User: A glutamate on one of the target's helices sits against two loops of my nanobody. The target is the glyoxalase/bleomycin resistance protein/dioxygenase of Streptococcus gallolyticus.

Target sequence: MKSISQIMLYVEDTEKCATFWVEKIGFTLKQTMLGPAETTAFVLVPQADSETAIVLLNKRAVAEYSPEVNLETPSLMFSCDDVKQTRENLTRLGVVVGDIVQIGNVLTCNFCDPEGHYFAFSESK

Starting nanobody: QVQLQESGGGLVQAGGSLRLSCAASGSIRIRRESGWYRQAPGKQRELLASINILLKTKYADSVKDRFTISRDNAKNTVYLQINSLKPEDTAVYYCNSDIRDEDGEDGDYWGQGTQVTVSS

Co-folded model of the target and the binder:
Amino acid sequence: MKSISQIMLYVEDTEKCATFWVEKIGFTLKQTMLGPAETTAFVLVPQADSETAIVLLNKRAVAEYSPEVNLETPSLMFSCDDVKQTRENLTRLGVVVGDIVQIGNVLTCNFCDPEGHYFAFSESK
Amino acid sequence: QVQLQESGGGLVQAGGSLRLSCAASGSIRIRRESGWYRQAPGKQRELLASINILLKTKYADSVKDRFTISRDNAKNTVYLQINSLKPEDTAVYYCNSDIRDEDGEDGDYWGQGTQVTVSS
Repeated sequence: MKSISQIMLYVEDTEKCATFWVEKIGFTLKQTMLGPAETTAFVLVPQADSETAIVLLNKRAVAEYSPEVNLETPSLMFSCDDVKQTRENLTRLGVVVGDIVQIGNVLTCNFCDPEGHYFAFSESK
Repeated sequence: QVQLQESGGGLVQAGGSLRLSCAASGSIRIRRESGWYRQAPGKQRELLASINILLKTKYADSVKDRFTISRDNAKNTVYLQINSLKPEDTAVYYCNSDIRDEDGEDGDYWGQGTQVTVSS
């Protein structure tokens, strides 16, 4: 094993969620793929050369074709340069965000996708 | 200031191919829907193809089997591959993009155009 190449997020509306990640969070759509039941999966990266992608998959199609798969949303922490600035930018774009919380020496903040899934970001060194 | 610049046009024999490019420069935060248009002398500007932020494409029936729109988000460039060219494809080709700049202002931008001339 070398690294995590893909993290699957199972969502009800892949187009709406992909638009959110690109327009609001600032990810780049790397490619589309054919998912189960002829659905479209979206491969999203924070930067063009990122080793790890988020893949948005249709939750209902995956449930039908692969009933053993855990469809719950994982807890993900993203890195950013400036938590306060990032929160301000997301707020201006209409993203639902939480309060900034300090955990040890690290500032963190969460945000919500269009389907009520929460994710967090923190400052990288 | 955002600018769009087309390139890749020129003179080509019938049956040939060209790849048109539309590079965006300036203070760009998001390049949303983009399209390729053409205008022959004395005719109205015609939409040929569009591609949205999710890479979903649409084509005019007249070019559906011969033209392919694509985009490279890393290079801020939108492409039109034009194959099996015919003399009636002779026109100035323009790109258009809906762009949000770094100040958060939305704008509809056009390039200056690139000439495609198809000889028989």

How do they meet?

Expert: Nothing here is measured: the structures are predicted, and each outcome is inferred from a computed rating of the interface. Numbering runs sequentially along each chain, not by an antibody scheme.

That glutamate is target E23. Binder I30 in CDR1 rests against it, as does I53 in CDR2, which also meets target V22. Further along CDR2, L54 contacts target E15, A18 and F42, L55 leans on target L29, and K56 forms a salt bridge with target E15. Framework N73 touches target T28 and hydrogen-bonds to the backbone of target L29.

User: The first step is G104L. What happens?

Expert: G104, in CDR3, has no stable contact with the target. The replacement ranks better and becomes the running best. The leucine lies against target N89, R92 and L93, and two hydrogen bonds appear: binder R100 to the backbone of target E23, and the backbone of binder D103 to target R92. A hydrophobic anchor probably settles the loop against this helix.

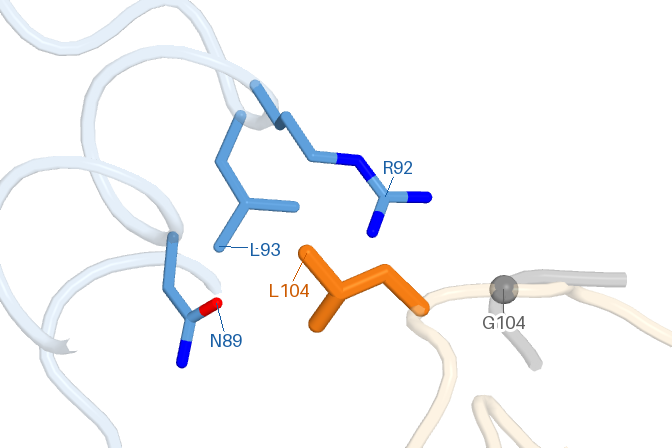
G104L beside target N89, R92 and L93, with the old side chain in gray, the new one in orange and target residues in blue. The close-ups each come from a single predicted structure, whose polar contacts are dashed; the description keeps to bonds found in a majority of the models.

User: What about L54I/K56I?

Expert: In CDR2, L54 contacts target E15, A18 and F42, while K56 pairs with E15. The variant ranks far worse and is dropped. It has no reliable placement on the target, so contacts cannot tell us which replacement is responsible.

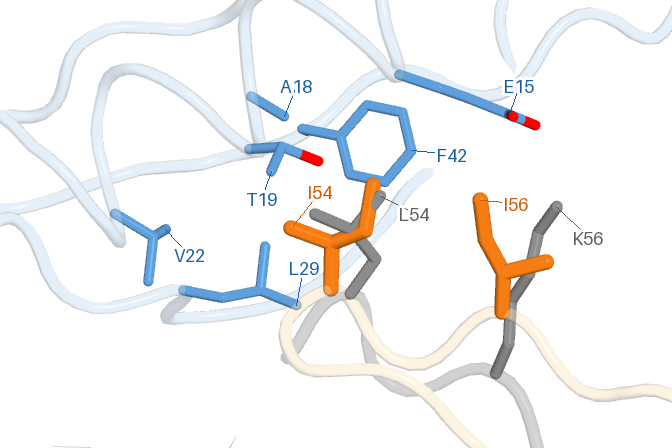
L54I/K56I with target E15, A18, T19, V22, L29 and F42.

User: And L54S/D103Y?

Expert: This changes the same leucine along with CDR3's D103, whose backbone bonds to target R92. The result is expected to be a much weaker binder than the running best, and its position is uncertain. Serine may be too small and polar for the patch around target F42, but the tyrosine could also disturb CDR3.

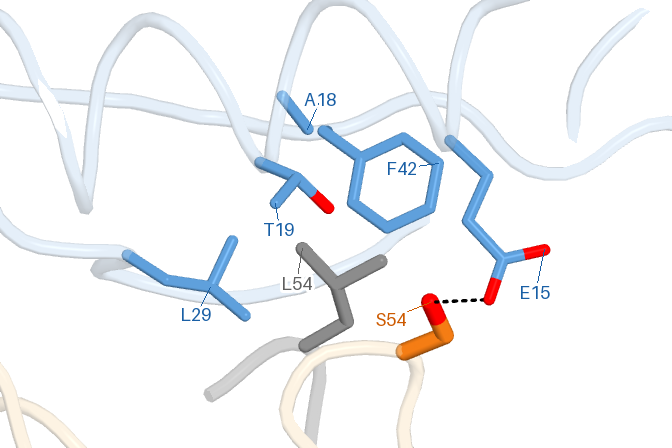
L54S with target E15, A18, T19, L29 and F42.

User: What does L54I do alone?

Expert: Again the starting point is leucine against target E15, A18 and F42. The replacement is predicted to be neutral, so it is not kept. Isoleucine holds those contacts and adds target T19. This suggests that the large loss with L54I/K56I involves K56I, plausibly through removal of its salt bridge.

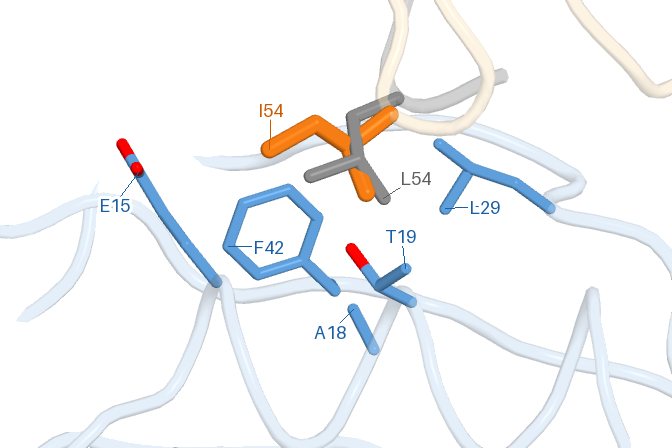
L54I with target E15, A18, T19, L29 and F42.

User: How does R29L/R100W fare?

Expert: Binder R29, in CDR1, only grazes target N89. R100, in CDR3, bonds to the backbone of target E23 and rests on target L93. The pair badly underperforms in silico and is discarded. No dependable complex emerges. Tryptophan may be unable to reproduce arginine's reach to that backbone, though the two replacements are not separated.

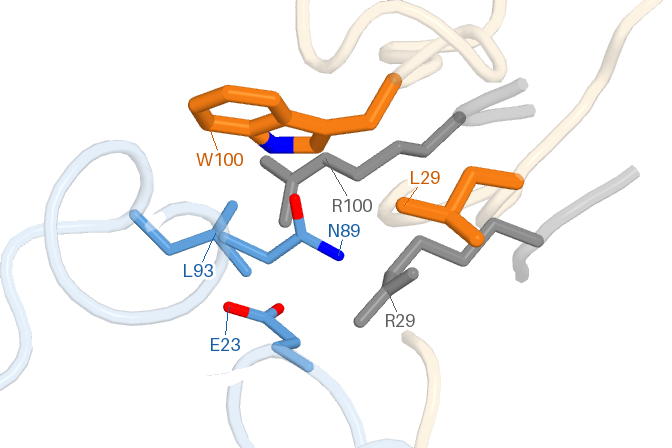
R29L/R100W with target E23, N89 and L93.

User: What if the step is L104V?

Expert: Binder L104 lies against target N89, R92 and L93. Valine is inferior by the score, so leucine stays. The shorter side chain makes no lasting contact, and the hydrogen bonds from binder R100 and D103 vanish. Since glycine lacks these contacts too, leucine's reach seems to be what holds the loop in place.

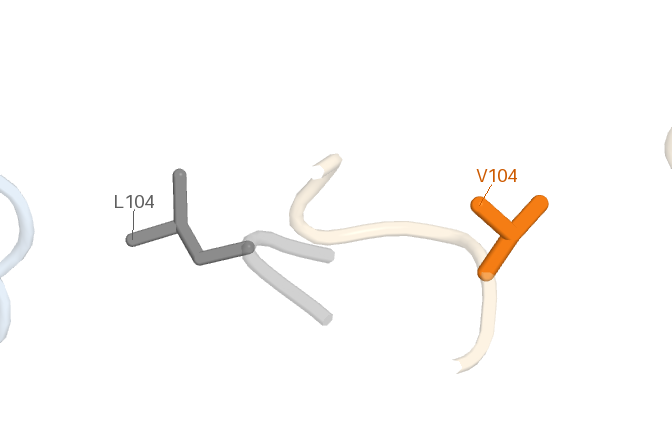
L104V, with the old binder laid onto the new pose and no target residue near enough to draw.

User: What comes of I30V/L54I?

Expert: In the running best, binder I30 touches target V22 and E23, and L54 meets target E15, A18 and F42. This variant is expected to be a stronger binder, and both replacements carry forward. V30 retains only the E23 contact, while I54 adds target T19. Because L54I alone is neutral, the gain probably comes from I30V or from the combination. The contacts do not show why a smaller residue helps.

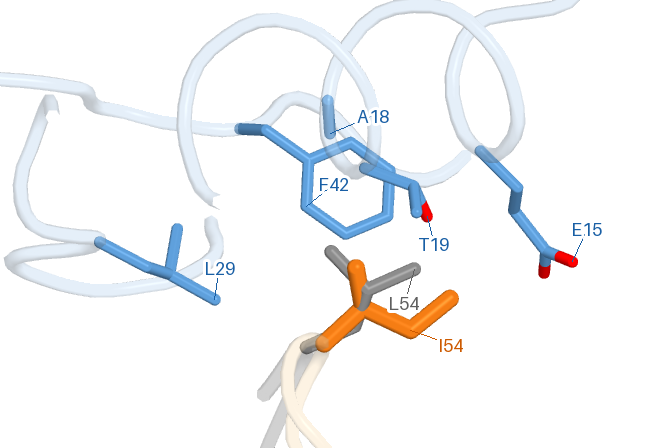
L54I among target E15, A18, T19, L29 and F42.

User: How about R29K?

Expert: Binder R29 now brushes target K24, N89 and L93. Lysine ranks worse and is not adopted. It keeps the positive charge but loses even those light contacts, so charge alone is unlikely to be what this position contributes.

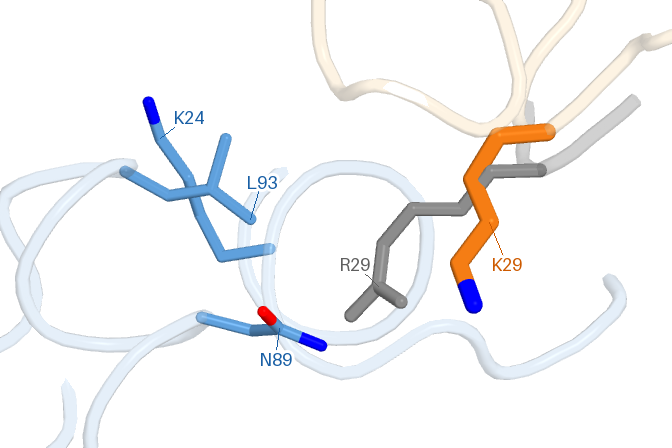
R29K with target K24, N89 and L93.

User: And E105T?

Expert: E105, in CDR3, makes only glancing contact with target R92. The variant ranks about level with the running best, which stays unchanged. Threonine has no persistent contact, suggesting that the glutamate adds little in this design.

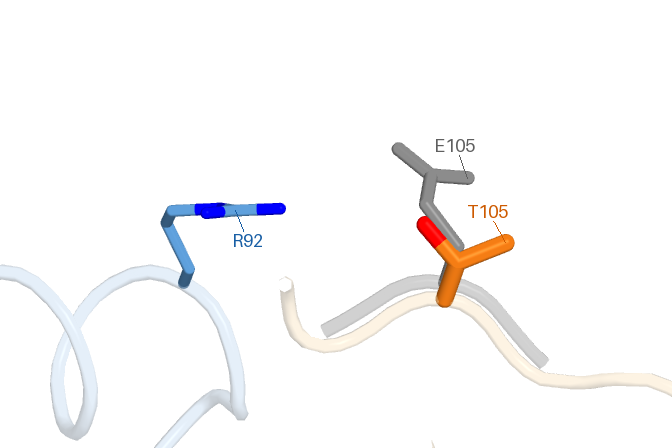
E105T with target R92.

User: What does L55G do?

Expert: Binder L55 leans on L29, in a target strand. Removing the side chain is predicted to be neutral, and the leucine is retained. Glycine hardly reaches target L29, so this hydrophobic contact appears dispensable.

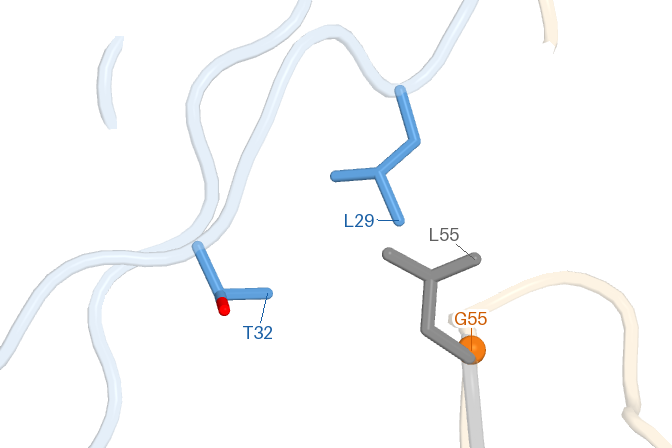
L55G with target L29 and T32.

User: What happens with R29F?

Expert: Binder R29 still skims target K24, N89 and L93. Phenylalanine outperforms it in silico and joins the running best. The ring settles against target G26 and L93. Glycine leaves its backbone accessible, and a flat nonpolar ring probably covers that surface better than flexible, charged arginine or lysine.

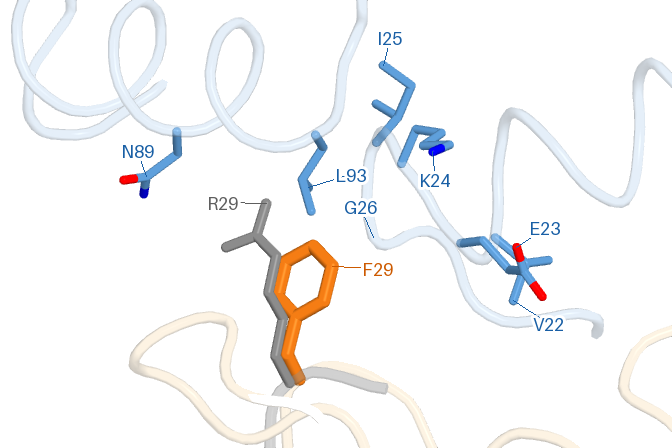
R29F with target V22, E23, K24, I25, G26, N89 and L93.

User: And R32H?

Expert: R32, in CDR1, forms a salt bridge with target E23. The replacement is predicted to be deleterious, so arginine stays. Histidine still touches E23 and hydrogen-bonds to it, but it is shorter and mostly uncharged. The likely cost is the lost charge pairing.

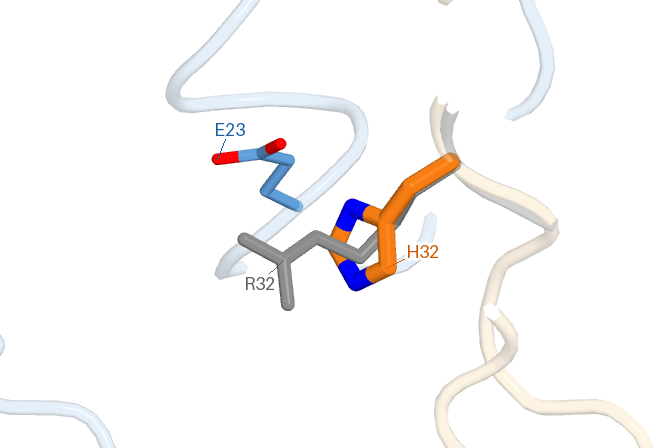
R32H with target E23.

User: How does R32Y/I54H compare?

Expert: Binder R32 pairs with target E23, and I54 sits on target E15, A18 and F42. The variant is far inferior by the score and is set aside. The prediction cannot place it with confidence. It removes a positive charge and puts a polar ring on a largely nonpolar patch, and either could matter.

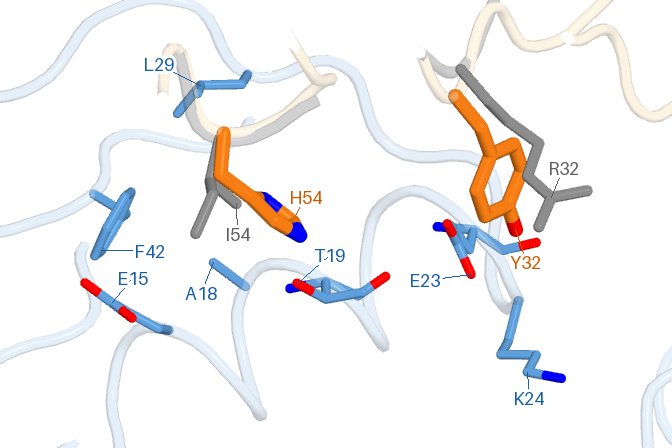
R32Y/I54H laid onto the earlier design's pose, with target E15, A18, T19, E23, K24, L29 and F42.

User: What about R32N/K56Y?

Expert: Binder R32 and K56 form salt bridges with target E23 and E15, respectively. This design is expected to be a much weaker binder, and neither replacement is kept. Its docking is unresolved. Losing the partners of both glutamates is a plausible cause, although the share of each is unknown.

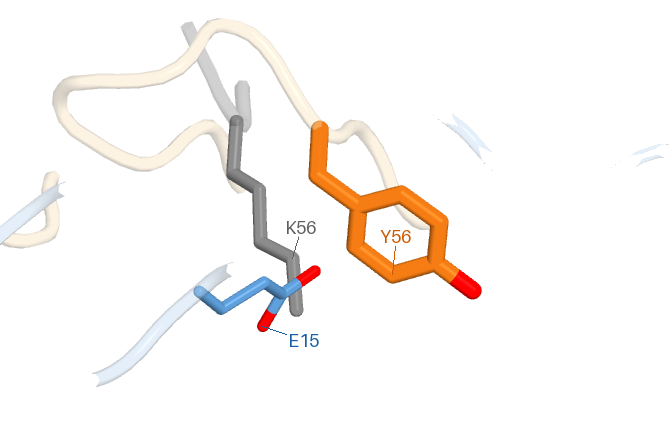
K56Y with target E15.

User: What is the effect of I53S/L55E?

Expert: In CDR2, I53 rests on target T19, V22 and E23, and L55 on target L29. The pair is predicted to be beneficial and becomes the running best. S53 touches target E23 and hydrogen-bonds to it, while E55 still lies against target L29. Binder V30 and R32 also pick up close contact with E23, and I54 with target T19. A small hydroxyl may suit the carboxylate and let the loops sit closer, but neither replacement is tested alone.

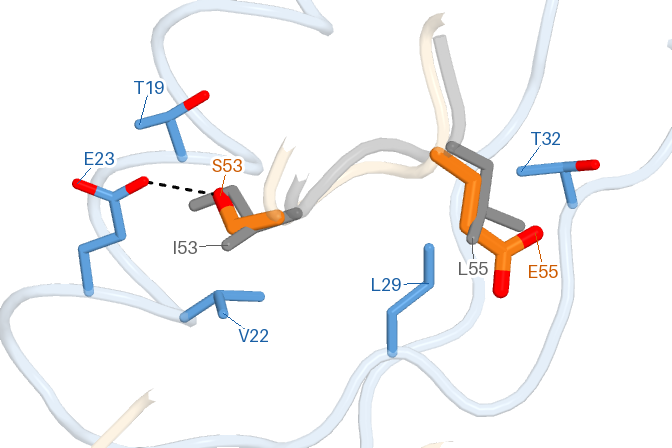
I53S/L55E with target T19, V22, E23, L29 and T32.

User: And F29I/I54M?

Expert: Binder F29 covers target G26, and I54 contacts target E15, A18, T19 and F42. The variant ranks far worse, leaving the running best as it is. I29 finds no stable contact, and the salt bridge between binder R32 and target E23 disappears, although M54 keeps its position's contacts and adds target V22. Losing the ring may loosen CDR1, but the longer methionine could also shift the binder.

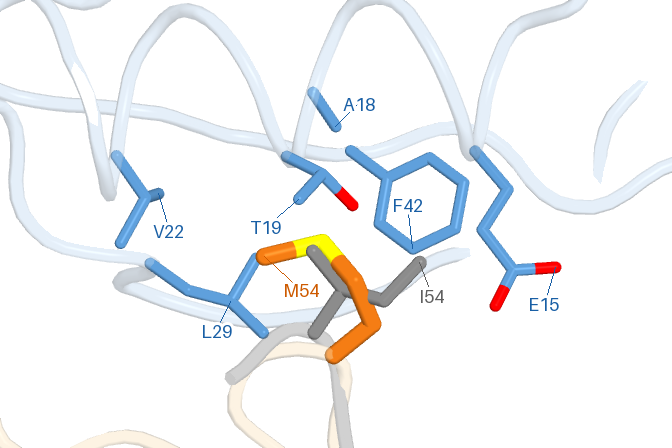
I54M with target E15, A18, T19, V22, L29 and F42.

User: What does V30P do?

Expert: Binder V30 rests against target E23. Proline underperforms by a wide margin in silico and is rejected. It has no steady hold on the target, binder F29 leaves target G26, and binder R100 ends up near the like-charged target K24. Proline restricts the backbone and lacks an amide hydrogen, so it probably reshapes CDR1.

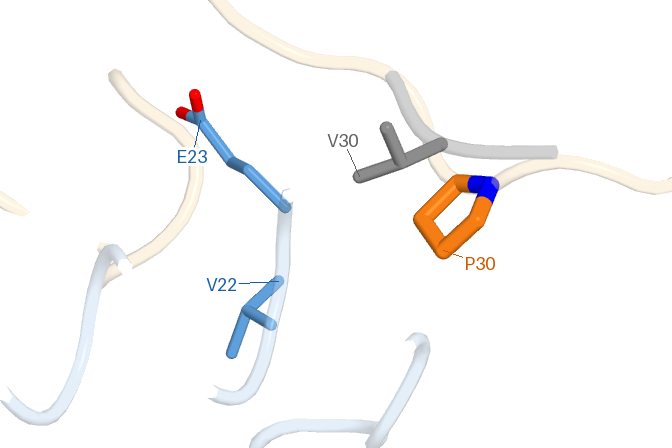
V30P with target V22 and E23.

User: Which design is best overall?

Expert: The one carrying R29F/I30V/I53S/L54I/L55E/G104L. It ranks far better than the starting nanobody, and its interface is predicted with confidence.

Final sequence: QVQLQESGGGLVQAGGSLRLSCAASGSIFVRRESGWYRQAPGKQRELLASINSIEKTKYADSVKDRFTISRDNAKNTVYLQINSLKPEDTAVYYCNSDIRDEDLEDGDYWGQGTQVTVSS

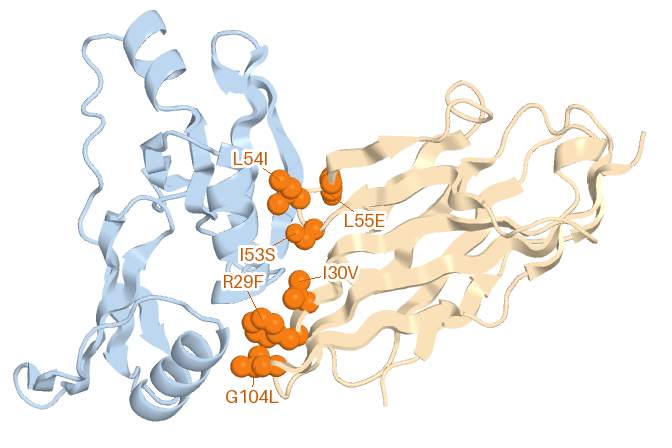
The whole final complex, with the target in pale blue, the binder in pale orange and side chains that differ from the start as orange spheres.

User: So what does this target want from a binder?

Expert: The predictions favor surrounding target E23 with complementary groups: a salt bridge from binder R32, a hydrogen bond from S53, a small nonpolar contact from V30, and a hydrogen bond from R100 to its backbone. Nearby, they favor a positive residue at binder position 56 for target E15, and leucine or isoleucine at 54 for the patch around target A18 and F42.

They also favor an aromatic ring at binder position 29, over target G26, and a hydrophobic side chain with leucine's reach at 104, against target N89, R92 and L93. In the final model, target R92 also engages the backbone of binder D103 and forms a salt bridge with E105, although threonine there is neutral in an earlier design. Framework N73 keeps its hold on target T28 and L29, while binder position 55 looks tolerant.

The predictions argue against lysine at binder position 29, proline at 30, histidine at 32 and shorter side chains at 104. Polar residues at 54 and the removal of K56 or R100 also look risky, though that evidence comes only from paired replacements.